Biochemist: The target is a LuxR family two-component transcriptional regulator from Bacteroidota.

Target sequence: MKRIIIADDHSFIRLGIIQILKDEYPTVEITEVGDGESLIKTVIQQDFDLVITDLEMPGRSGLDALVQIKLIKPSLPVLVLSIYTEELYAVRVLKAGASG

Starting nanobody: QVQLVESGGGLVQPGGSLRLSCAASGSISGLIATGWYRQAPGKQRELVAHIMVRGSTNYADSVKGRFTISRDNAKNTVYLQMNSLKPEDTAVYYCNEIKGTPVAGFHLLAEEDISWGQGTQVTVSS

The predicted pose of the binder on its target:
């Protein structure tokens, strides 16, 4: 069972990513957060197989959140959303990497 | 062999200034951001400032208005200008760079895609 945390303050983008993940991994457990501070807190308290994060979130910098997560859990893979208009294609690439 | 080399640290009086430099020997391919972190004894490493490859900057609240991060792409060097220094700024300052593999609107970060310098000591005391 995959446990994935998604950090993004754009609710439609999160919904799209979550739907694709559930279609490919029907038993996936998805946790959603909307800011960097919540992301760090949740990653400290729980174990995940993948972090998906945007760097432009309100409050604590998403970039700093990513750095702090890597300091605490260096082996935890992180996928950074760079271009919103290609998010569906990017999720397909993520699925291919996660399957390998 | 050396990817990130910090310089410019030292001992300074309160109210003084220092300029830190971090020279990277690698290519900027895949670069997402560079930045400065600091770690005081007994504390966790904390953000000071970062600069995205496209130029946007972010600062910790404790340094806003006093510190300025900048980047010289031709020299592959990031700088931290530290003004109005206070004793609480005393720490080892580390530069980092964050690279990823661009994949269709994502950057995929592997375990070693955050590189750190060895650190430079900044001490602010009378």
């Amino acid at each position: 069972m995959k446990r994935i945390i998604i950090a993004d303050d754009h609710s439609f983008i999160r919904l799209g990513i979550i739907q694709i993940l559930k279609d490919e991994y029907p038993t996936v457990e998805i946790t959603e957060v909307g800011d960097g501070e919540s992301l760090i807190k949740t990653v400290i308290q729980q174990d995940f197989d993948l972090v998906i994060t945007d760097l432009e979130m309100p409050g604590r910098s998403g970039l700093d959140a990513l750095v702090q997560i890597k300091l605490i859990k260096p082996s935890l893979p992180v996928l950074v959303l760079s271009i919103y208009t290609e998010e569906l294609y990017a999720v397909r690439v993520l699925k291919a990497g996660a399957s390998g | 062999q050396v990817q990130l080399v910090e310089s410019g640290g030292g001992l300074v009086q309160p109210g003084g200034s220092l300029r830190l430099s971090c020279a990277a020997s690698g290519s900027i391919s895949g670069l997402i951001a560079t930045g400065w972190y600091r770690q005081a004894p007994g504390k966790q490493r904390e953000l000071v400032a970062h600069i995205m490859v496209r130029g946007s900057t972010n600062y910790a609240d404790s340094v806003k208005g006093r510190f300025t991060i900048s980047r010289d792409n031709a020299k592959n060097t990031v700088y931290l200008q530290m003004n109005s220094l206070k004793p609480e700024d005393t720490a080892v300052y580390y530069c980092n760079e964050i690279k990823g593999t661009p994949v269709a609107g994502f950057h995929l970060l592997a375990e070693e895609d955050i590189s750190w310098g060895q650190g430079t000591q900044v001490t602010v005391s009378s």

The structures and binding changes here are computer predictions, not lab measurements.

What does L109G, in the nanobody's CDR3, do?

Structural biologist: Predicted binding is about the same, so the starting design remains the incumbent. Leu109 rests against the target's Leu66 and Val80. Glycine loses those contacts and the pose shifts, but the backbone hydrogen bond to target Val78 survives. That bond needs no side chain, which may explain the tolerance.

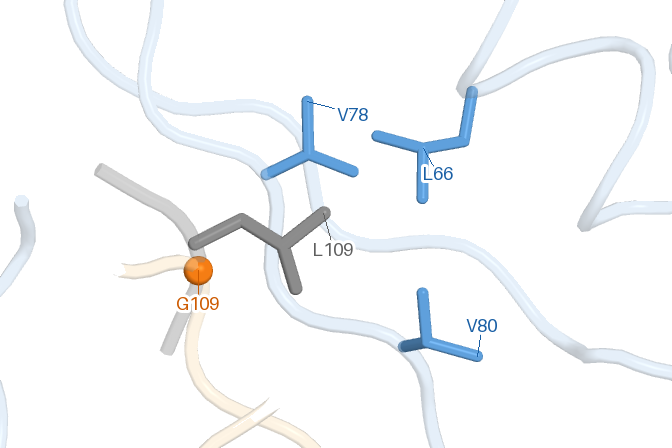
L109G, with the old side chain in gray, the new residue in orange, and target Leu66, Val78 and Val80 in blue. In every panel, a dashed line is a polar contact in that particular model; some don't hold up in repeat predictions, and the text doesn't count them.

Biochemist: What about V103G, in the same loop?

Structural biologist: The predicted effect is neutral. Val103 touches target Val93, while glycine has no steady partner. Nearby, the binder's Phe106 trades target Ala90 for Glu87 and Tyr89, so the loop may be adjusting to the loss.

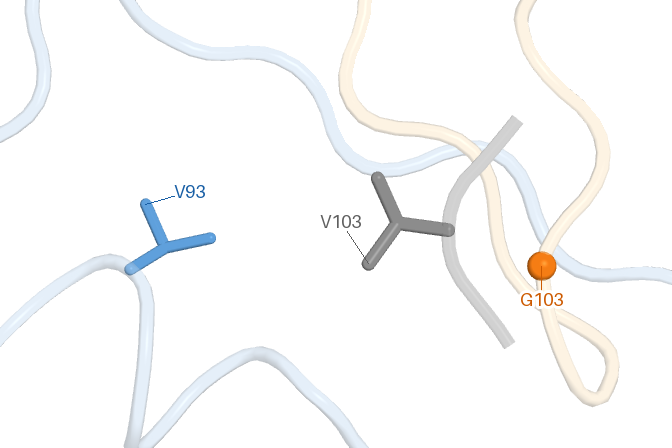
V103G beside target Val93.

Biochemist: And A33V, in CDR1?

Structural biologist: It comes out level in the prediction. The larger valine keeps alanine's contact with target Leu63 and also reaches Leu55. However, the binder's framework Tyr37 loses its hold on target Asp64 and Val67, so gains and losses may cancel.

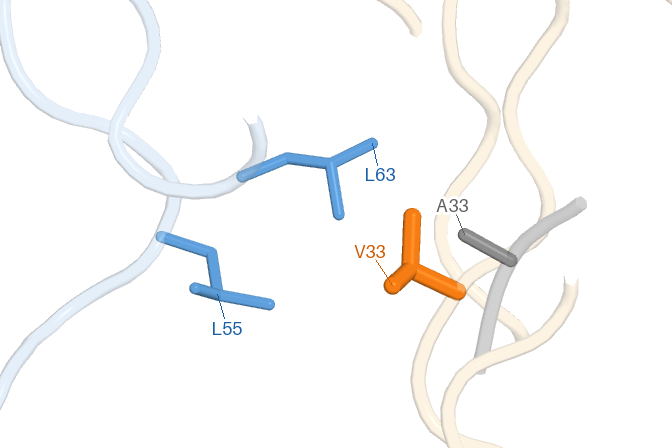
A33V with target Leu55 and Leu63.

Biochemist: What if A33L is paired with L108V in CDR3?

Structural biologist: That mutant is predicted to bind far worse. In the incumbent, Ala33 meets target Leu63 and Leu108 meets target Leu79. The mutant cannot be placed reliably on the target, so contacts can't explain the drop, and neither mutation can be blamed alone.

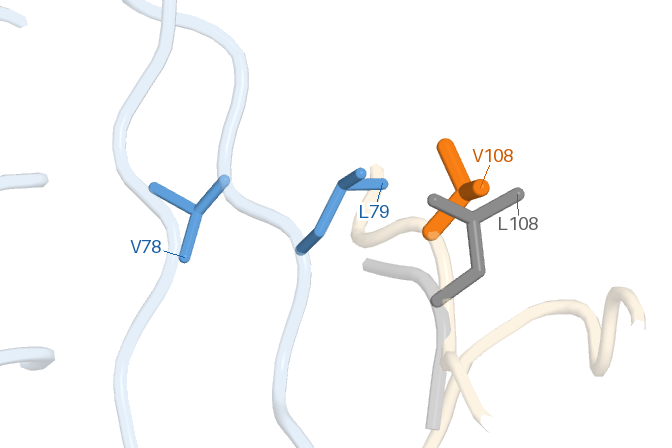
L108V with target Val78 and Leu79.

Biochemist: How do A104S and A110T, both in CDR3, fare?

Structural biologist: They leave predicted binding essentially unchanged. Both add a hydroxyl, yet neither gains a hydrogen bond to the target. Ser104 gives up alanine's contact with target Tyr89, and Thr110 only grazes target Lys70, as alanine does.

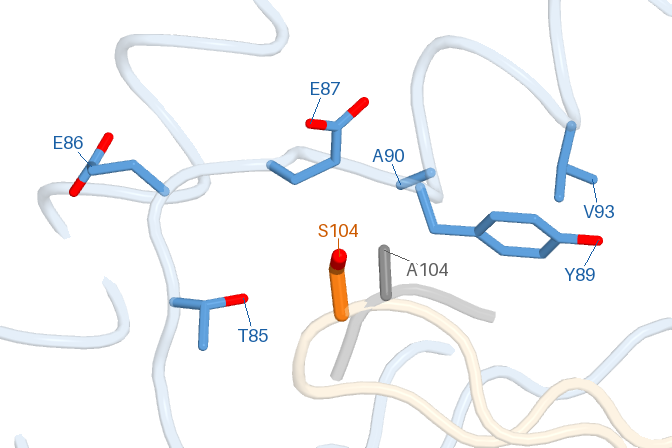
A104S near target Glu86, Tyr89, Ala90 and Val93.

Biochemist: What does an aromatic ring do in L108F?

Structural biologist: The prediction is a tie. Phenylalanine keeps leucine's contact with target Leu79 and extends to Pro77. There seems to be room for a larger hydrophobic side chain, but no reward for it.

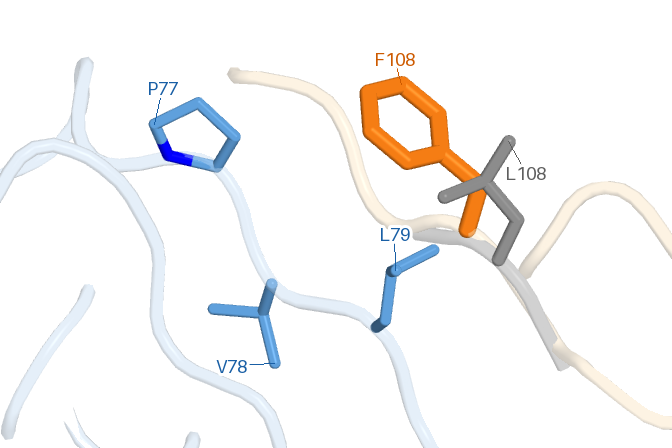
L108F alongside target Pro77, Val78 and Leu79.

Biochemist: And N58G, in CDR2?

Structural biologist: No real change is predicted, and the starting design is still the incumbent. Asn58 only brushes target Ser61, so glycine has little to lose locally. Elsewhere, framework hydrogen bonds to target Asp64 and Gln68 disappear, while CDR3 gains contacts with target Leu94 and Lys70, perhaps in compensation.

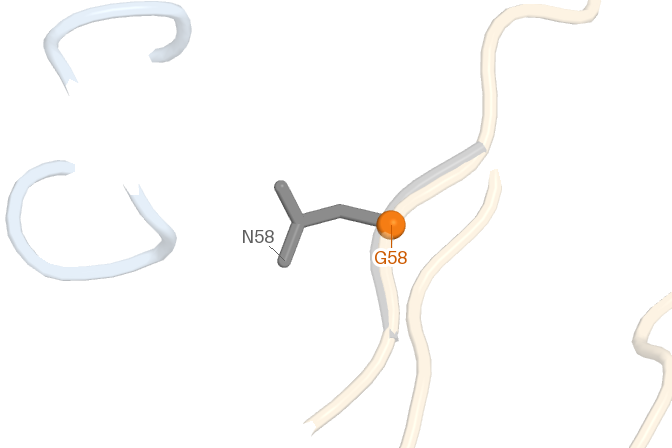
N58G, with the old binder laid onto the new pose and no target residue close enough to draw.

Biochemist: What happens with two glycines in CDR3, A104G and E112G?

Structural biologist: This mutant is predicted to bind better and becomes the incumbent. Ala104 sits against target Tyr89, whereas Gly104 only skims Tyr89 and Val93. Binder position 112 has no steady contact either way, but neighbouring Glu111 gains a hydrogen bond to target Ser75. Glycine's backbone freedom may let the loop settle more comfortably, though I can't assign the gain to either mutation.

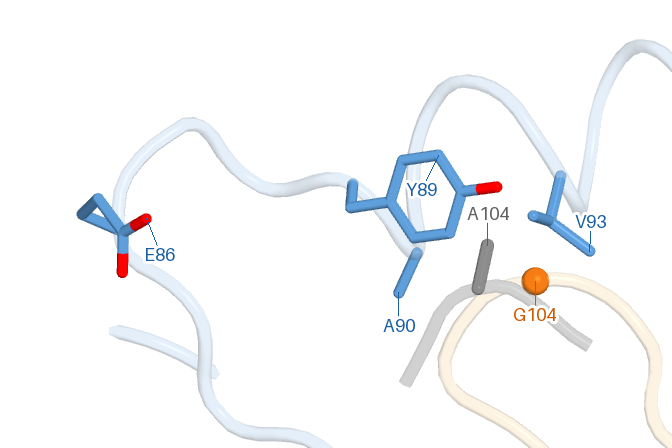
A104G near target Glu86, Tyr89, Ala90 and Val93.

Biochemist: On that background, what does G105L do next door?

Structural biologist: The predicted effect is positive, so it is carried forward. Like glycine, Leu105 hydrogen-bonds through its backbone to target Ser82, and its side chain now lies against target Ile83. Adding a hydrophobic contact while preserving those bonds plausibly accounts for the gain.

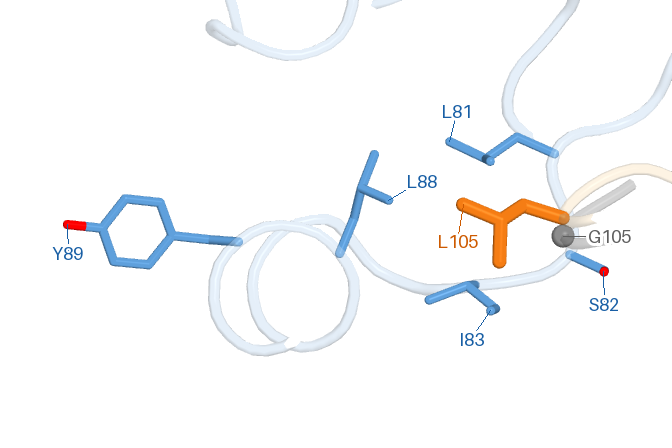
G105L among target Leu81, Ser82, Ile83, Leu88 and Tyr89.

Biochemist: How about R54K, in CDR2?

Structural biologist: It is predicted to bind about as well as the incumbent, and isn't kept. Arg54 forms a salt bridge with target Glu87, while lysine, though also positive, merely brushes target Tyr84. That suggests the bridge contributes little.

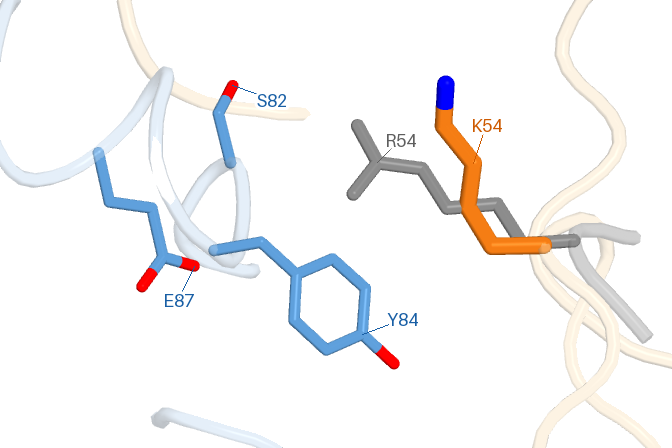
R54K with target Ser82, Tyr84 and Glu87.

Biochemist: And M52R in CDR2, together with L108H?

Structural biologist: The pair comes out behind in the prediction. Arg52 retains methionine's contact with target Leu55 and adds a salt bridge to Glu56. His108 still meets target Leu79, but a polar ring may suit that hydrophobic partner less well than leucine does. Either mutation could be responsible.

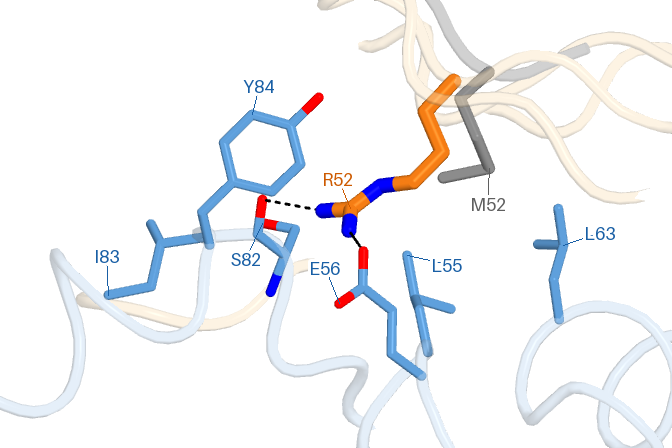
M52R near target Leu55, Glu56, Leu63 and Tyr84.

Biochemist: What if L108H comes with its CDR3 neighbour H107F instead?

Structural biologist: The predicted effect is negative here too. Phe107 keeps the backbone hydrogen bond to target Val80 and touches Ser82, but cannot replace histidine's hydrogen bond to that serine. His108 remains against target Leu79. The shared L108H is a suspect in both mutants, although neither isolates it.

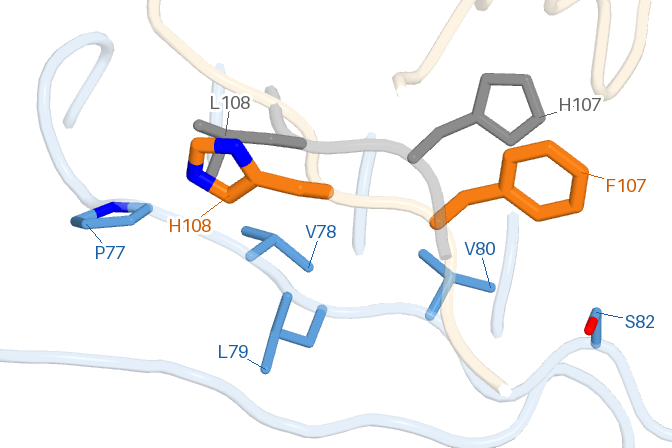
H107F and L108H along target Pro77, Val78, Leu79, Val80 and Ser82.

Biochemist: What does L108V do by itself?

Structural biologist: It is predicted to bind worse, so Leu108 stays. Valine still touches target Leu79, while the binder's Arg45 loses a backbone hydrogen bond to target Gln68. Since phenylalanine is tolerated, I infer that this position needs a hydrophobic side chain with more reach than valine.

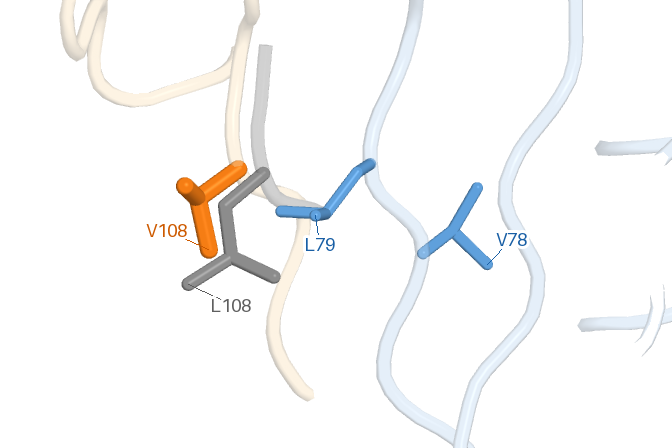
L108V by target Val78 and Leu79, with the old binder laid onto the new pose.

Biochemist: And L109I, one residue along?

Structural biologist: It comes out ahead in the prediction and is the new incumbent. Isoleucine keeps the contact with target Leu66 and the backbone hydrogen bonds to Lys70 and Val78, but its side chain leans on target Lys70 instead of Val80. Branching nearer the backbone may suit this strand-like pairing. With glycine neutral here in the starting design, shape or backbone preference is a likelier cause than bulk.

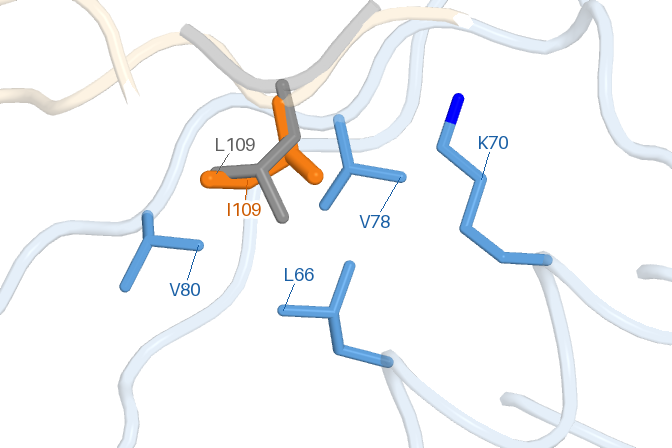
L109I among target Leu66, Lys70, Val78 and Val80.

Biochemist: How does R54K fare in this incumbent?

Structural biologist: Again the predicted effect is neutral, and arginine stays. This time Arg54 has no steady partner, and it is lysine that forms a salt bridge, with target Glu56. Neither losing nor gaining a bridge here seems to matter.

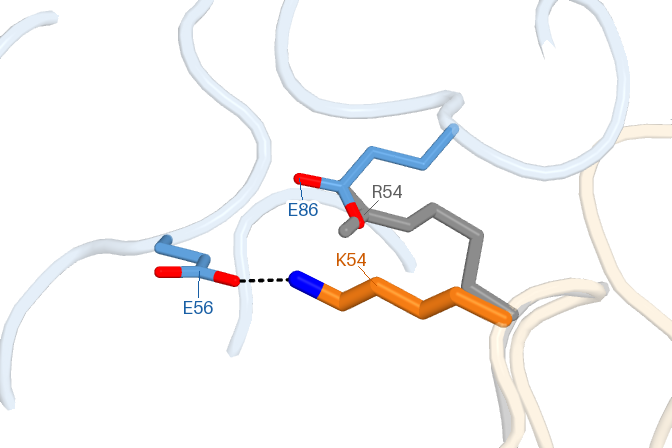
R54K near target Glu56 and Glu86, with the old binder laid onto the new pose.

Biochemist: What about I109F with E111F, both in CDR3?

Structural biologist: That mutant is predicted to bind worse. The pose shifts: binder residue 109 leaves target Leu66, Lys70 and Val78 for Ile17, Ile52, Leu79 and Leu81, and residue 111 moves from target Pro74 and Ser75 to Pro77 and Leu79. The binder's Phe106 loses target Leu79 and Leu81, and the backbone bond to target Val80 passes from His107 to Ala110. The loop appears to slide along the target strand, with Phe109 displacing Phe106, though the two mutations' roles can't be separated.

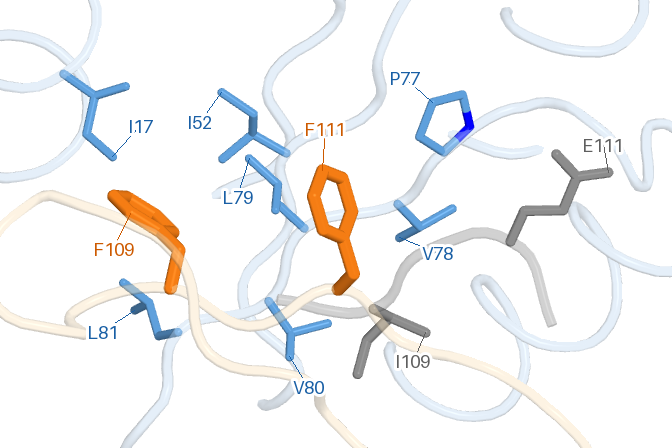
I109F and E111F with target Ile17, Ile52, Pro77, Leu79 and Leu81, the old binder laid onto the new pose.

Biochemist: And H107L?

Structural biologist: Predicted binding holds steady, so the incumbent stands. Leucine preserves histidine's backbone bond to target Val80 and adds a contact with Thr85, while the binder's Ile109 loses its side-chain contact with target Lys70. The backbone may matter more than the side chain at position 107.

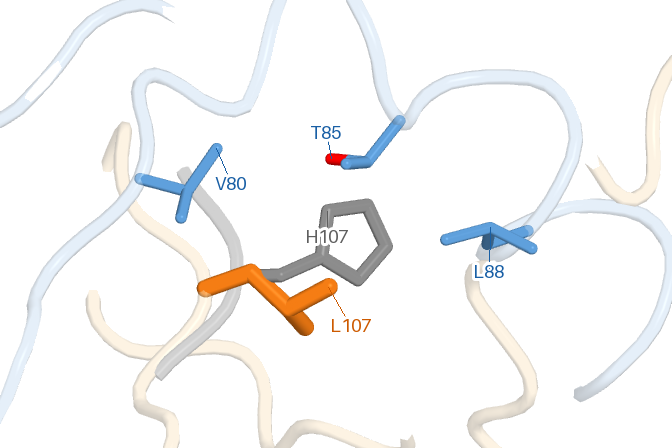
H107L near target Val80, Thr85 and Leu88, with the old binder laid onto the new pose.

Biochemist: Which design is best overall?

Structural biologist: The one carrying A104G, G105L, L109I and E112G, all in CDR3. It is predicted to bind far better than the start, and its interface is modelled with confidence.

Final sequence: QVQLVESGGGLVQPGGSLRLSCAASGSISGLIATGWYRQAPGKQRELVAHIMVRGSTNYADSVKGRFTISRDNAKNTVYLQMNSLKPEDTAVYYCNEIKGTPVGLFHLIAEGDISWGQGTQVTVSS

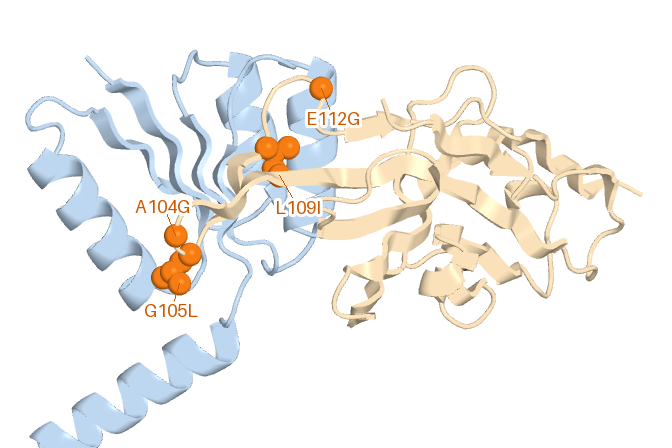
The final complex, with the target pale blue, the binder pale orange, and side chains that differ from the start as orange spheres.

Biochemist: So what does this target want from a binder?

Structural biologist: The predictions favor a CDR3 that pairs with the target's strand, through backbone hydrogen bonds from His107 to target Val80 and from Ile109 to target Val78. Hydrophobic side chains flank that pairing. Phe106 nestles among target Ile17, Ile52, Leu79, Val80 and Leu81. Position 108 covers target Leu79 and suits leucine or phenylalanine, while 109 does best as isoleucine against target Leu66 and Lys70. The glycine pair at 104 and 112 is favored, as is Leu105, although its contact with target Ile83 isn't evident in the final model.

The target's helix is covered mostly by nonpolar and aromatic residues: the binder's Ala33, Tyr37, Ile98, Ile114 and Trp116 lie over target Leu63, Val67 and Leu71. Tyr37 and His50 add hydrogen bonds to target Asp64 and Ser61, respectively.

The predictions argue against valine at binder position 108, probably histidine there too, and phenylalanines together at 109 and 111, which shift the strand pairing. Extra salt bridges from CDR2 show no predicted benefit in these mutants.